# Shaping a minibinder against a DUF2470 protein

The target is a DUF2470 domain-containing protein from Longimonas sp. Its binding site is mostly helical and combines nonpolar side chains, histidines and charged groups. The binder is an 88-residue miniprotein. All structures and binding outcomes here are computed, and none comes from an experiment.

Target sequence: MSFTSAAPRIINHMNEDHADALRLYVRAFSDAVPNGPVRMTGINADTMTLHLASSDTTVRIPFDPPLESADDAHMRLVQMVQEARATLDEQSTSPS

Starting binder sequence: SLRGLPPEERERELKKLAKEEEKELREIYEKYKGNREALKEQVKRLLYRLWTEYSREDLKEVLDYLVENAPPEAKEIVKNISEKLKKL

Backbone model:
Amino acid sequence: MSFTSAAPRIINHMNEDHADALRLYVRAFSDAVPNGPVRMTGINADTMTLHLASSDTTVRIPFDPPLESADDAHMRLVQMVQEARATLDEQSTSPS
Amino acid sequence: SLRGLPPEERERELKKLAKEEEKELREIYEKYKGNREALKEQVKRLLYRLWTEYSREDLKEVLDYLVENAPPEAKEIVKNISEKLKKL
């Protein structure tokens, strides 16, 4: 399946089923603070685009390296949520 | 998408989807048995796709079904990846 044809389905499922992961991506891979709902509004080979409803701002998070396929998008989205959880769990368990 | 279906219809559709995923798992197993590292990689690709395509509650049901019905030699691989995905 080409990436272009898969993108709408990926966006829909991430918004419907993984809203918590979207907040984690913002927290782990950007400087923004998500104080409410986060929605994915775009995904292409180079970035995912996330909208933070509370501040009405857009965050673009790069894929490095860029995505090569829809299968690669599935793999990367899981890898990145794993990275985000590990990073944020480390911060939560450290003295602040 | 199963969202919005009556509970009995949702369960029937989810079981149908889980059987289709089991068929794919068995095809992966038959193709890659004998090469454990390739088998692990291809099972991982299948299960990561499920994470992005199913709700958390539906994913749990599909993953549990796959663990129960996996070929014996793949069962530990499927179980280990499934447990990691359920925590994400």
């Amino acid at each position: 399946m080409s990436f272009t044809s898969a993108a709408p389905r990926i966006i829909n499922h991430m918004n419907e089923d993984h809203a918590d992961a979207l907040r984690l991506y913002v927290r782990a891979f950007s400087d923004a603070v998500p104080n409410g709902p986060v929605r994915m509004t775009g995904i292409n080979a180079d970035t995912m685009t996330l909208h933070l409803a509370s501040s009405d701002t857009t965050v673009r998070i790069p894929f490095d390296p860029p995505l090569e396929s829809a299968d690669d998008a599935h793999m990367r989205l899981v890898q990145m949520v794993q990275e985000a959880r590990a990073t944020l769990d480390e911060q939560s368990t450290s003295p602040s | 998408s199963l969202r919005g279906l009556p509970p009995e219809e949702r369960e029937r559709e989810l079981k149908k989807l889980a059987k289709e995923e089991e068929k794919e798992l068995r095809e992966i197993y038959e193709k890659y048995k004998g090469n454990r590292e390739a088998l692990k990689e291809q099972v991982k690709r299948l299960l990561y796709r499920l994470w992005t395509e199913y709700s958390r509650e539906d994913l749990k049901e599909v993953l549990d079904y796959l663990v129960e019905n996996a070929p014996p030699e793949a069962k530990e691989i499927v179980k280990n990846i499934s447990e990691k995905l359920k925590k994400l």

The site draws on two stretches of the target, one from R9 to Y25 and the other from D71 to R85. Every swap is made in the binder, and each variant is compared with the template, the best design up to that point.

## The middle of the site and its charged edge

The first variant is W51I. In helix 2 of the binder, W51 packs against target M14, H18, A21, L77, V78 and V81, and its backbone hydrogen-bonds to H18. The variant is predicted to bind much worse, with no reliable bound structure. Isoleucine is hydrophobic too, but probably too small to reach across both stretches of the target as the indole ring does.

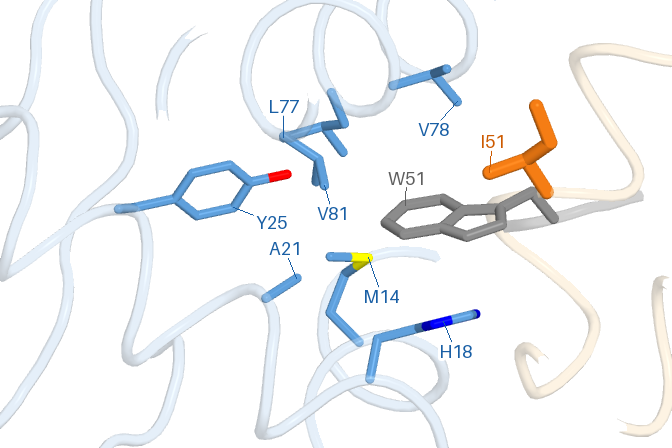
W51I near target M14, H18, L77, V78 and V81, with the old side chain gray, the new one orange and target residues blue. Only one of the repeated predictions is pictured each time, with dashes for its possible hydrogen bonds; the text counts only contacts that most of the models share.

R3K and R56K are tried together. Binder R3, in a loop, forms salt bridges with target E16 and D17 and a hydrogen bond to the E16 backbone. Binder R56, in helix 3, rests on target H18 and pairs with D20, close to the like charge of R85. Predicted affinity is essentially unchanged. K3 keeps only the D17 salt bridge, while K56 reproduces the arginine's contacts, so retaining the positive charges may be enough.

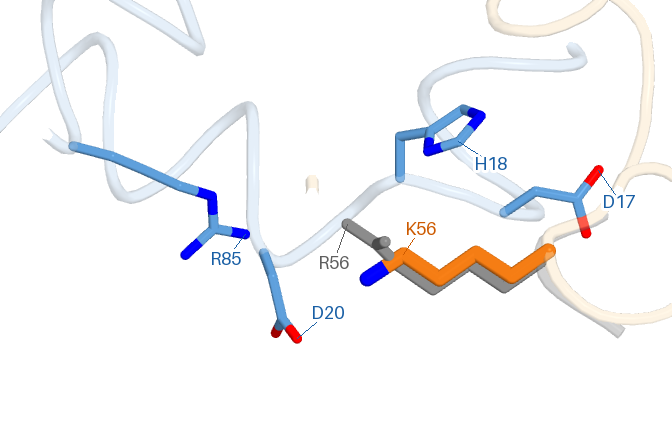
R56K beside target D17, H18, D20 and R85.

R56N replaces the same arginine, the partner of target H18 and D20, with a short neutral amide. The variant is predicted to bind about as well as the template. N56 only grazes target D17 and H18, and binder R3 loses its hydrogen bond to E16. Giving up the attraction to D20 may be offset by relief from the repulsion with R85.

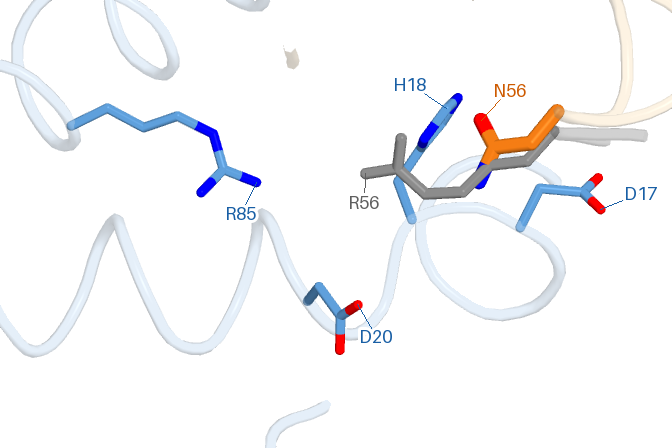
R56N with target D17, H18, D20 and R85.

## The binder's C-terminal end and helix 2

K87L changes a helix 4 lysine that only brushes target R85. Predicted affinity holds steady. The leucine is just as peripheral, which probably explains the indifference. Elsewhere, binder L85 gains packing on target V78, while R3 loses its hydrogen bond to E16 and W51 its contact with A21.

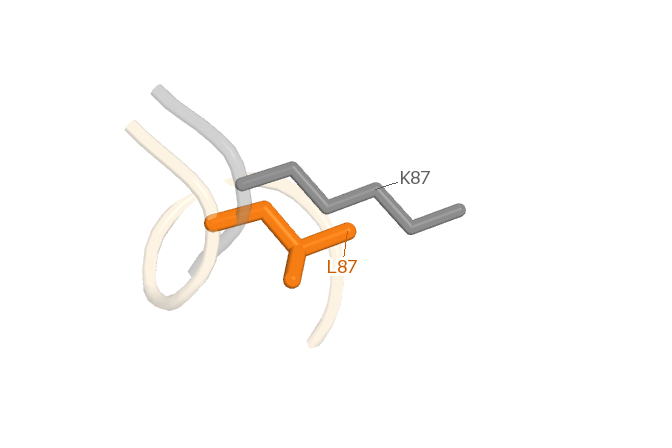
K87L, with no target residue near enough to be drawn.

L88A shortens the binder's last residue, which packs on target V81 and Q82 and hydrogen-bonds through its backbone to R85. Predicted affinity increases, and this variant becomes the template. A88 keeps the backbone bond but gives up the packing. Binder L85 now meets target V78, and R3 loses its salt bridge to E16. A smaller terminal residue may let helix 4 settle more comfortably, although the L85 contact also appears with K87L and cannot alone explain the gain.

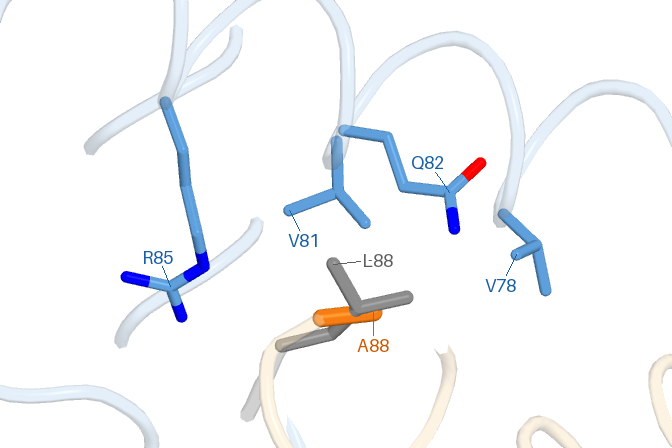
L88A beside target V78, V81, Q82 and R85.

E41A and E53R together remove two acidic side chains from helix 2. Binder E41 hardly reaches target M75, whereas E53 forms a salt bridge with target R9 and a backbone hydrogen bond to H13. The pair is predicted to bind worse. A41 has no lasting contact, and R53 keeps the backbone bond but puts a positive charge beside R9. That repulsion is a plausible cause, though the two swaps are not separated. A restored salt bridge from binder R3 to E16 and a new backbone bond from T52 to H13 do not compensate.

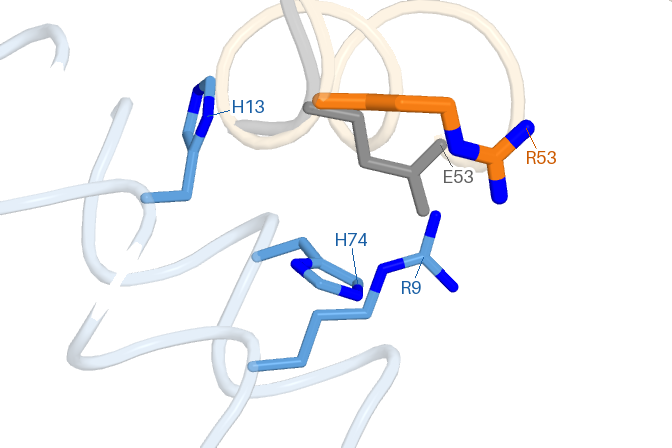
E53R near target R9, H13 and H74.

K84E reverses the charge of a helix 4 residue that lightly touches target Q82. There is no appreciable change in predicted affinity. E84 packs on Q82 and hydrogen-bonds to it, and binder R3 packs on target E16. An exposed hydrogen bond often gains little, because it replaces bonds to water.

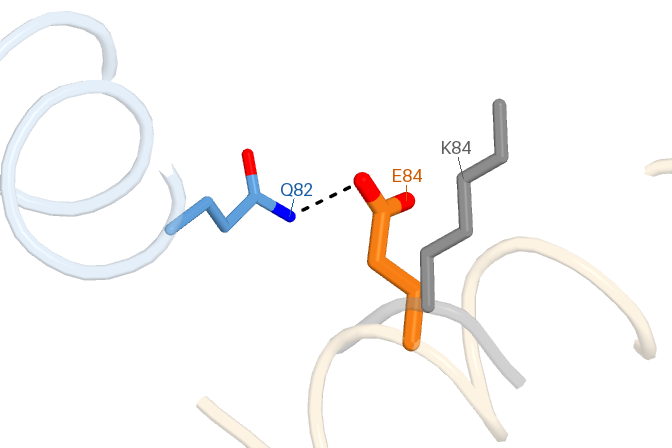
K84E next to target Q82.

The next variant combines Y48Q with A88M. Binder Y48, in helix 2, lies on target M75 and V78, and A88 makes its backbone bond to target R85. Predicted affinity decreases sharply, and the complex cannot be modelled with confidence. Glutamine removes an aromatic face from a nonpolar patch, and methionine returns bulk to the terminus. Either could contribute.

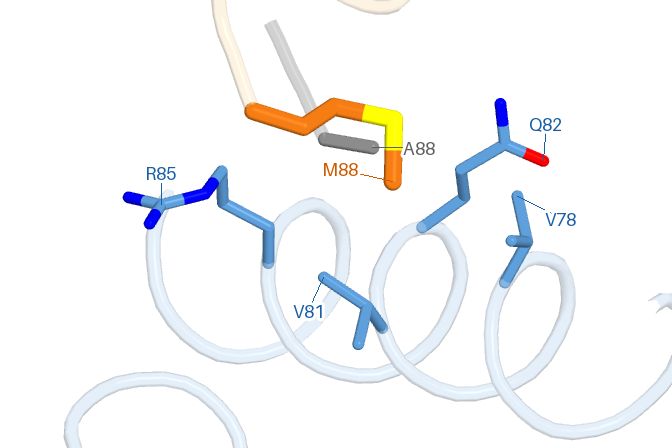
A88M with target V78, V81, Q82 and R85.

## Around target H18

R56K is now tried alone, again replacing an arginine that packs on target H18 and pairs with D20. The variant is predicted to bind much as the template does. K56 loses the H18 packing but keeps the D20 salt bridge and remains near R85. The guanidinium group appears to offer nothing special here.

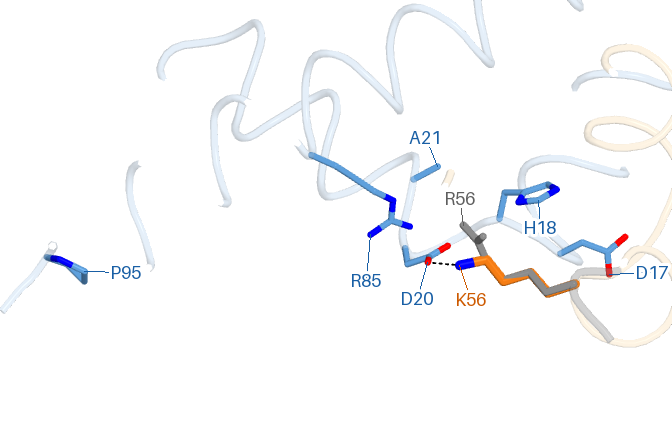
R56K among target D17, H18, D20 and R85.

R56I puts a branched hydrocarbon in place of that arginine and its contacts with target H18 and D20. Predicted affinity decreases. I56 still packs on H18 but has no salt bridge, and the backbone bond to target H13 shifts from binder E53 to T52. Asparagine lost the salt bridge without penalty on the earlier template, so the likelier problem is a nonpolar group in charged, water-exposed surroundings.

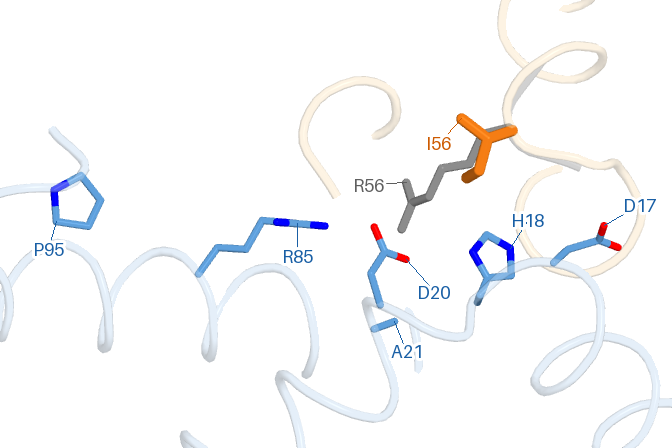
R56I among target D17, H18, D20 and R85.

W51Y and R56Q alter both the tryptophan that spans target M14, H18 and the nonpolar residues around V78, and the arginine paired with D20. This variant is predicted to bind far worse and yields no dependable pose. Other polar residues are tolerated at position 56, so suspicion falls on the tyrosine, with its smaller ring and polar hydroxyl. The pairing leaves this unproven.

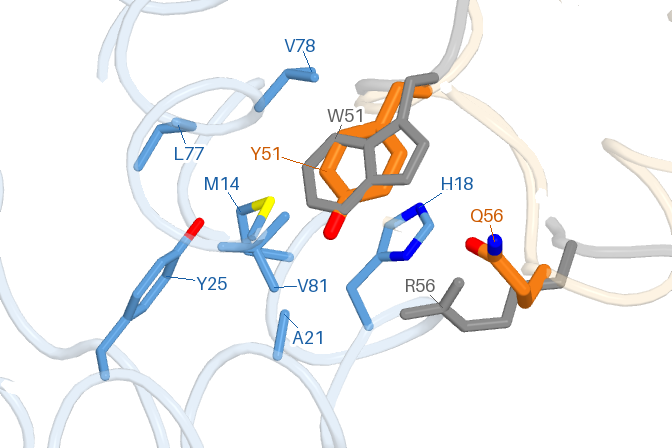
The W51Y and R56Q variant near target M14, H18, A21, L77, V78 and V81.

W51V places a small branched side chain where tryptophan contacts target M14, H18, A21, L77, V78 and V81. The decrease in predicted affinity is large, and again no convincing complex emerges. Like isoleucine, valine probably leaves much of this surface uncovered.

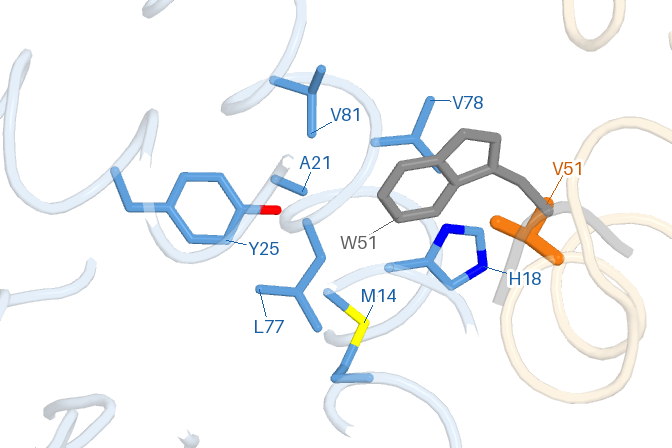
W51V facing target M14, H18, L77, V78 and V81.

## Along helix 2

E53G removes the side chain that pairs with target R9, at a position whose backbone bonds to H13. Predicted affinity stays about level. G53 makes only glancing contact with target H13 and D17. The salt bridge therefore seems dispensable in this template, or glycine's flexibility near the helix end makes up for it.

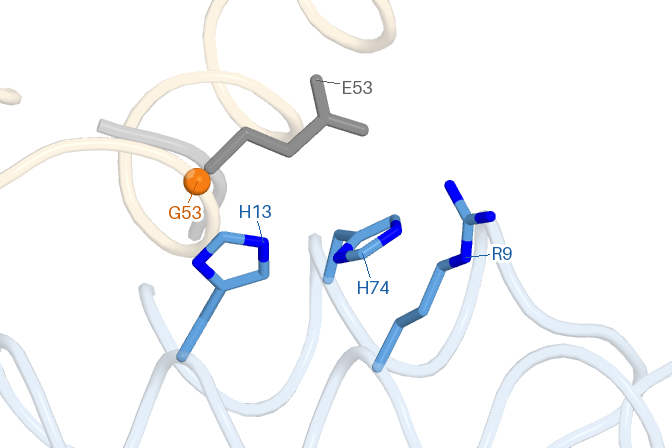
E53G near target R9, H13 and H74.

K44E reverses the charge of a lysine that packs on target M75. The variant is predicted to bind worse. E44 still packs on M75, so the contacts do not explain the loss. Longer-range repulsion from acidic target residues such as D71 is one possibility.

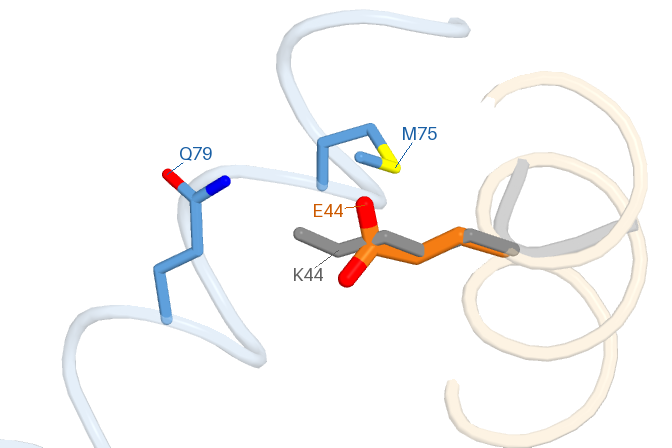
K44E beside target M75 and Q79.

T52I replaces a threonine that packs on target H74 and hydrogen-bonds to it. Predicted affinity increases greatly, and the swap joins L88A in the template. I52 gives up the hydrogen bond but packs on target M14 and L77 as well as H74. Binder W51 loses its L77 contact, and E53 trades its backbone bond to H13 for packing. Isoleucine keeps threonine's branched shape while adding nonpolar bulk, which probably fills a hydrophobic recess better than the hydroxyl can.

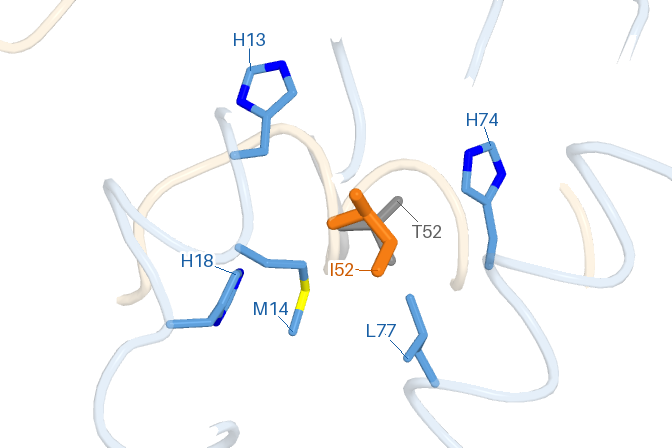
T52I among target H13, M14, H18, H74 and L77.

Y48W enlarges the aromatic ring that lies on target M75 and V78. The variant is predicted to bind much worse, with no trustworthy docked structure. The indole may be too large or wrongly shaped for the space. Since the variant containing Y48Q also fares badly, this position seems to need a closer match to tyrosine.

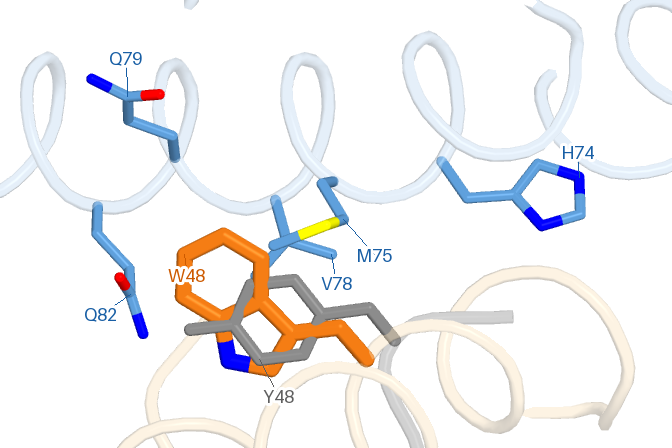
Y48W near target H74, M75, V78, Q79 and Q82.

E53Q neutralizes the glutamate, which now pairs with target R9 and packs on H13. Predicted affinity decreases. Q53 scarcely meets H13 and makes no salt bridge. Binder Y54 loses a backbone bond to target H18, although W51 regains L77 and R56 packs on H18. Glycine was tolerated here before T52I, so the charge may matter more with I52 present, or glycine may compensate in a way glutamine cannot.

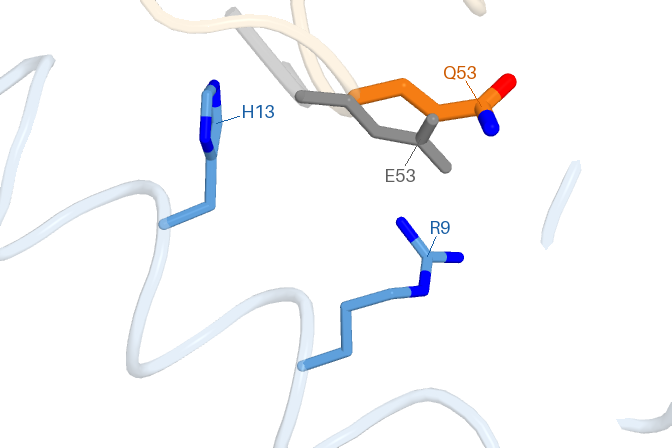
E53Q beside target R9 and H13.

## Helix 1

E21D and K31E change two residues in the binder's first helix, neither of which makes sustained contact with the target. The pair is predicted to bind better and is carried forward. D21 and E31 also stay clear of the target, while binder I52 gains packing on target H13. The effect may come through overall charge or the binder's own fold, but the contacts do not settle this, and neither swap can be credited alone.

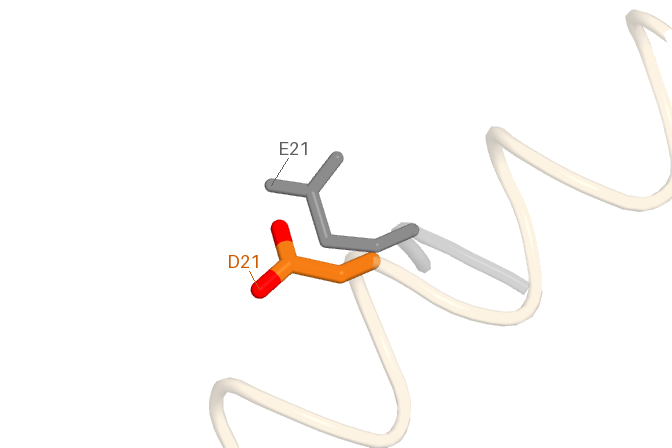
E21D, with no target residue close enough to show.

## The resulting complex

The best design carries E21D, K31E, T52I and L88A. It is predicted to bind much better than the starting binder, and its interface is modelled with confidence.

Final binder sequence: SLRGLPPEERERELKKLAKEDEKELREIYEEYKGNREALKEQVKRLLYRLWIEYSREDLKEVLDYLVENAPPEAKEIVKNISEKLKKA

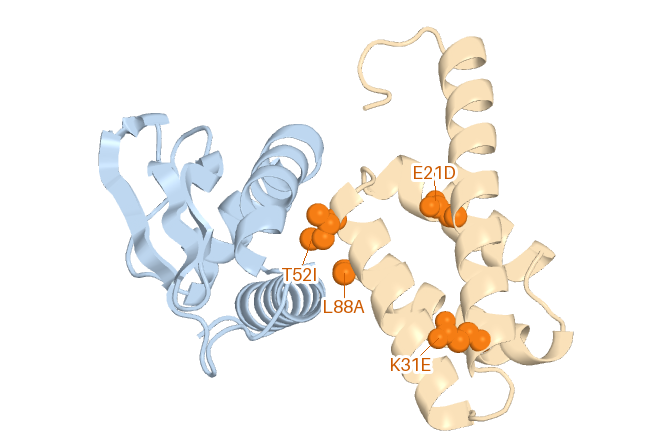
The whole final complex, with the target pale blue, the binder pale orange and side chains that differ from the start as orange spheres.

## What this target wants from a binder

The predictions favor a closely fitted hydrophobic core on helix 2. Binder position 51 calls for tryptophan, covering target M14, H18, V78 and V81. Position 52 favors isoleucine over threonine, against target H13, H74 and L77. Position 48 suits tyrosine, lying on target M75 and V78. Smaller aliphatic residues at 51 and tryptophan at 48 are the clearest things to avoid.

Around this core, the predictions favor lysine over glutamate at binder position 44, glutamate at 53 opposite target R9, and a polar residue rather than isoleucine at 56. Alanine is preferred to leucine at 88, while 84 and 87 tolerate the swaps tried. Binder R45 pairs with target D71 and R49 packs on H74, but their importance is untested. Overall, well-fitted nonpolar packing in the middle of the site does more for predicted affinity than added polar contacts at its edge.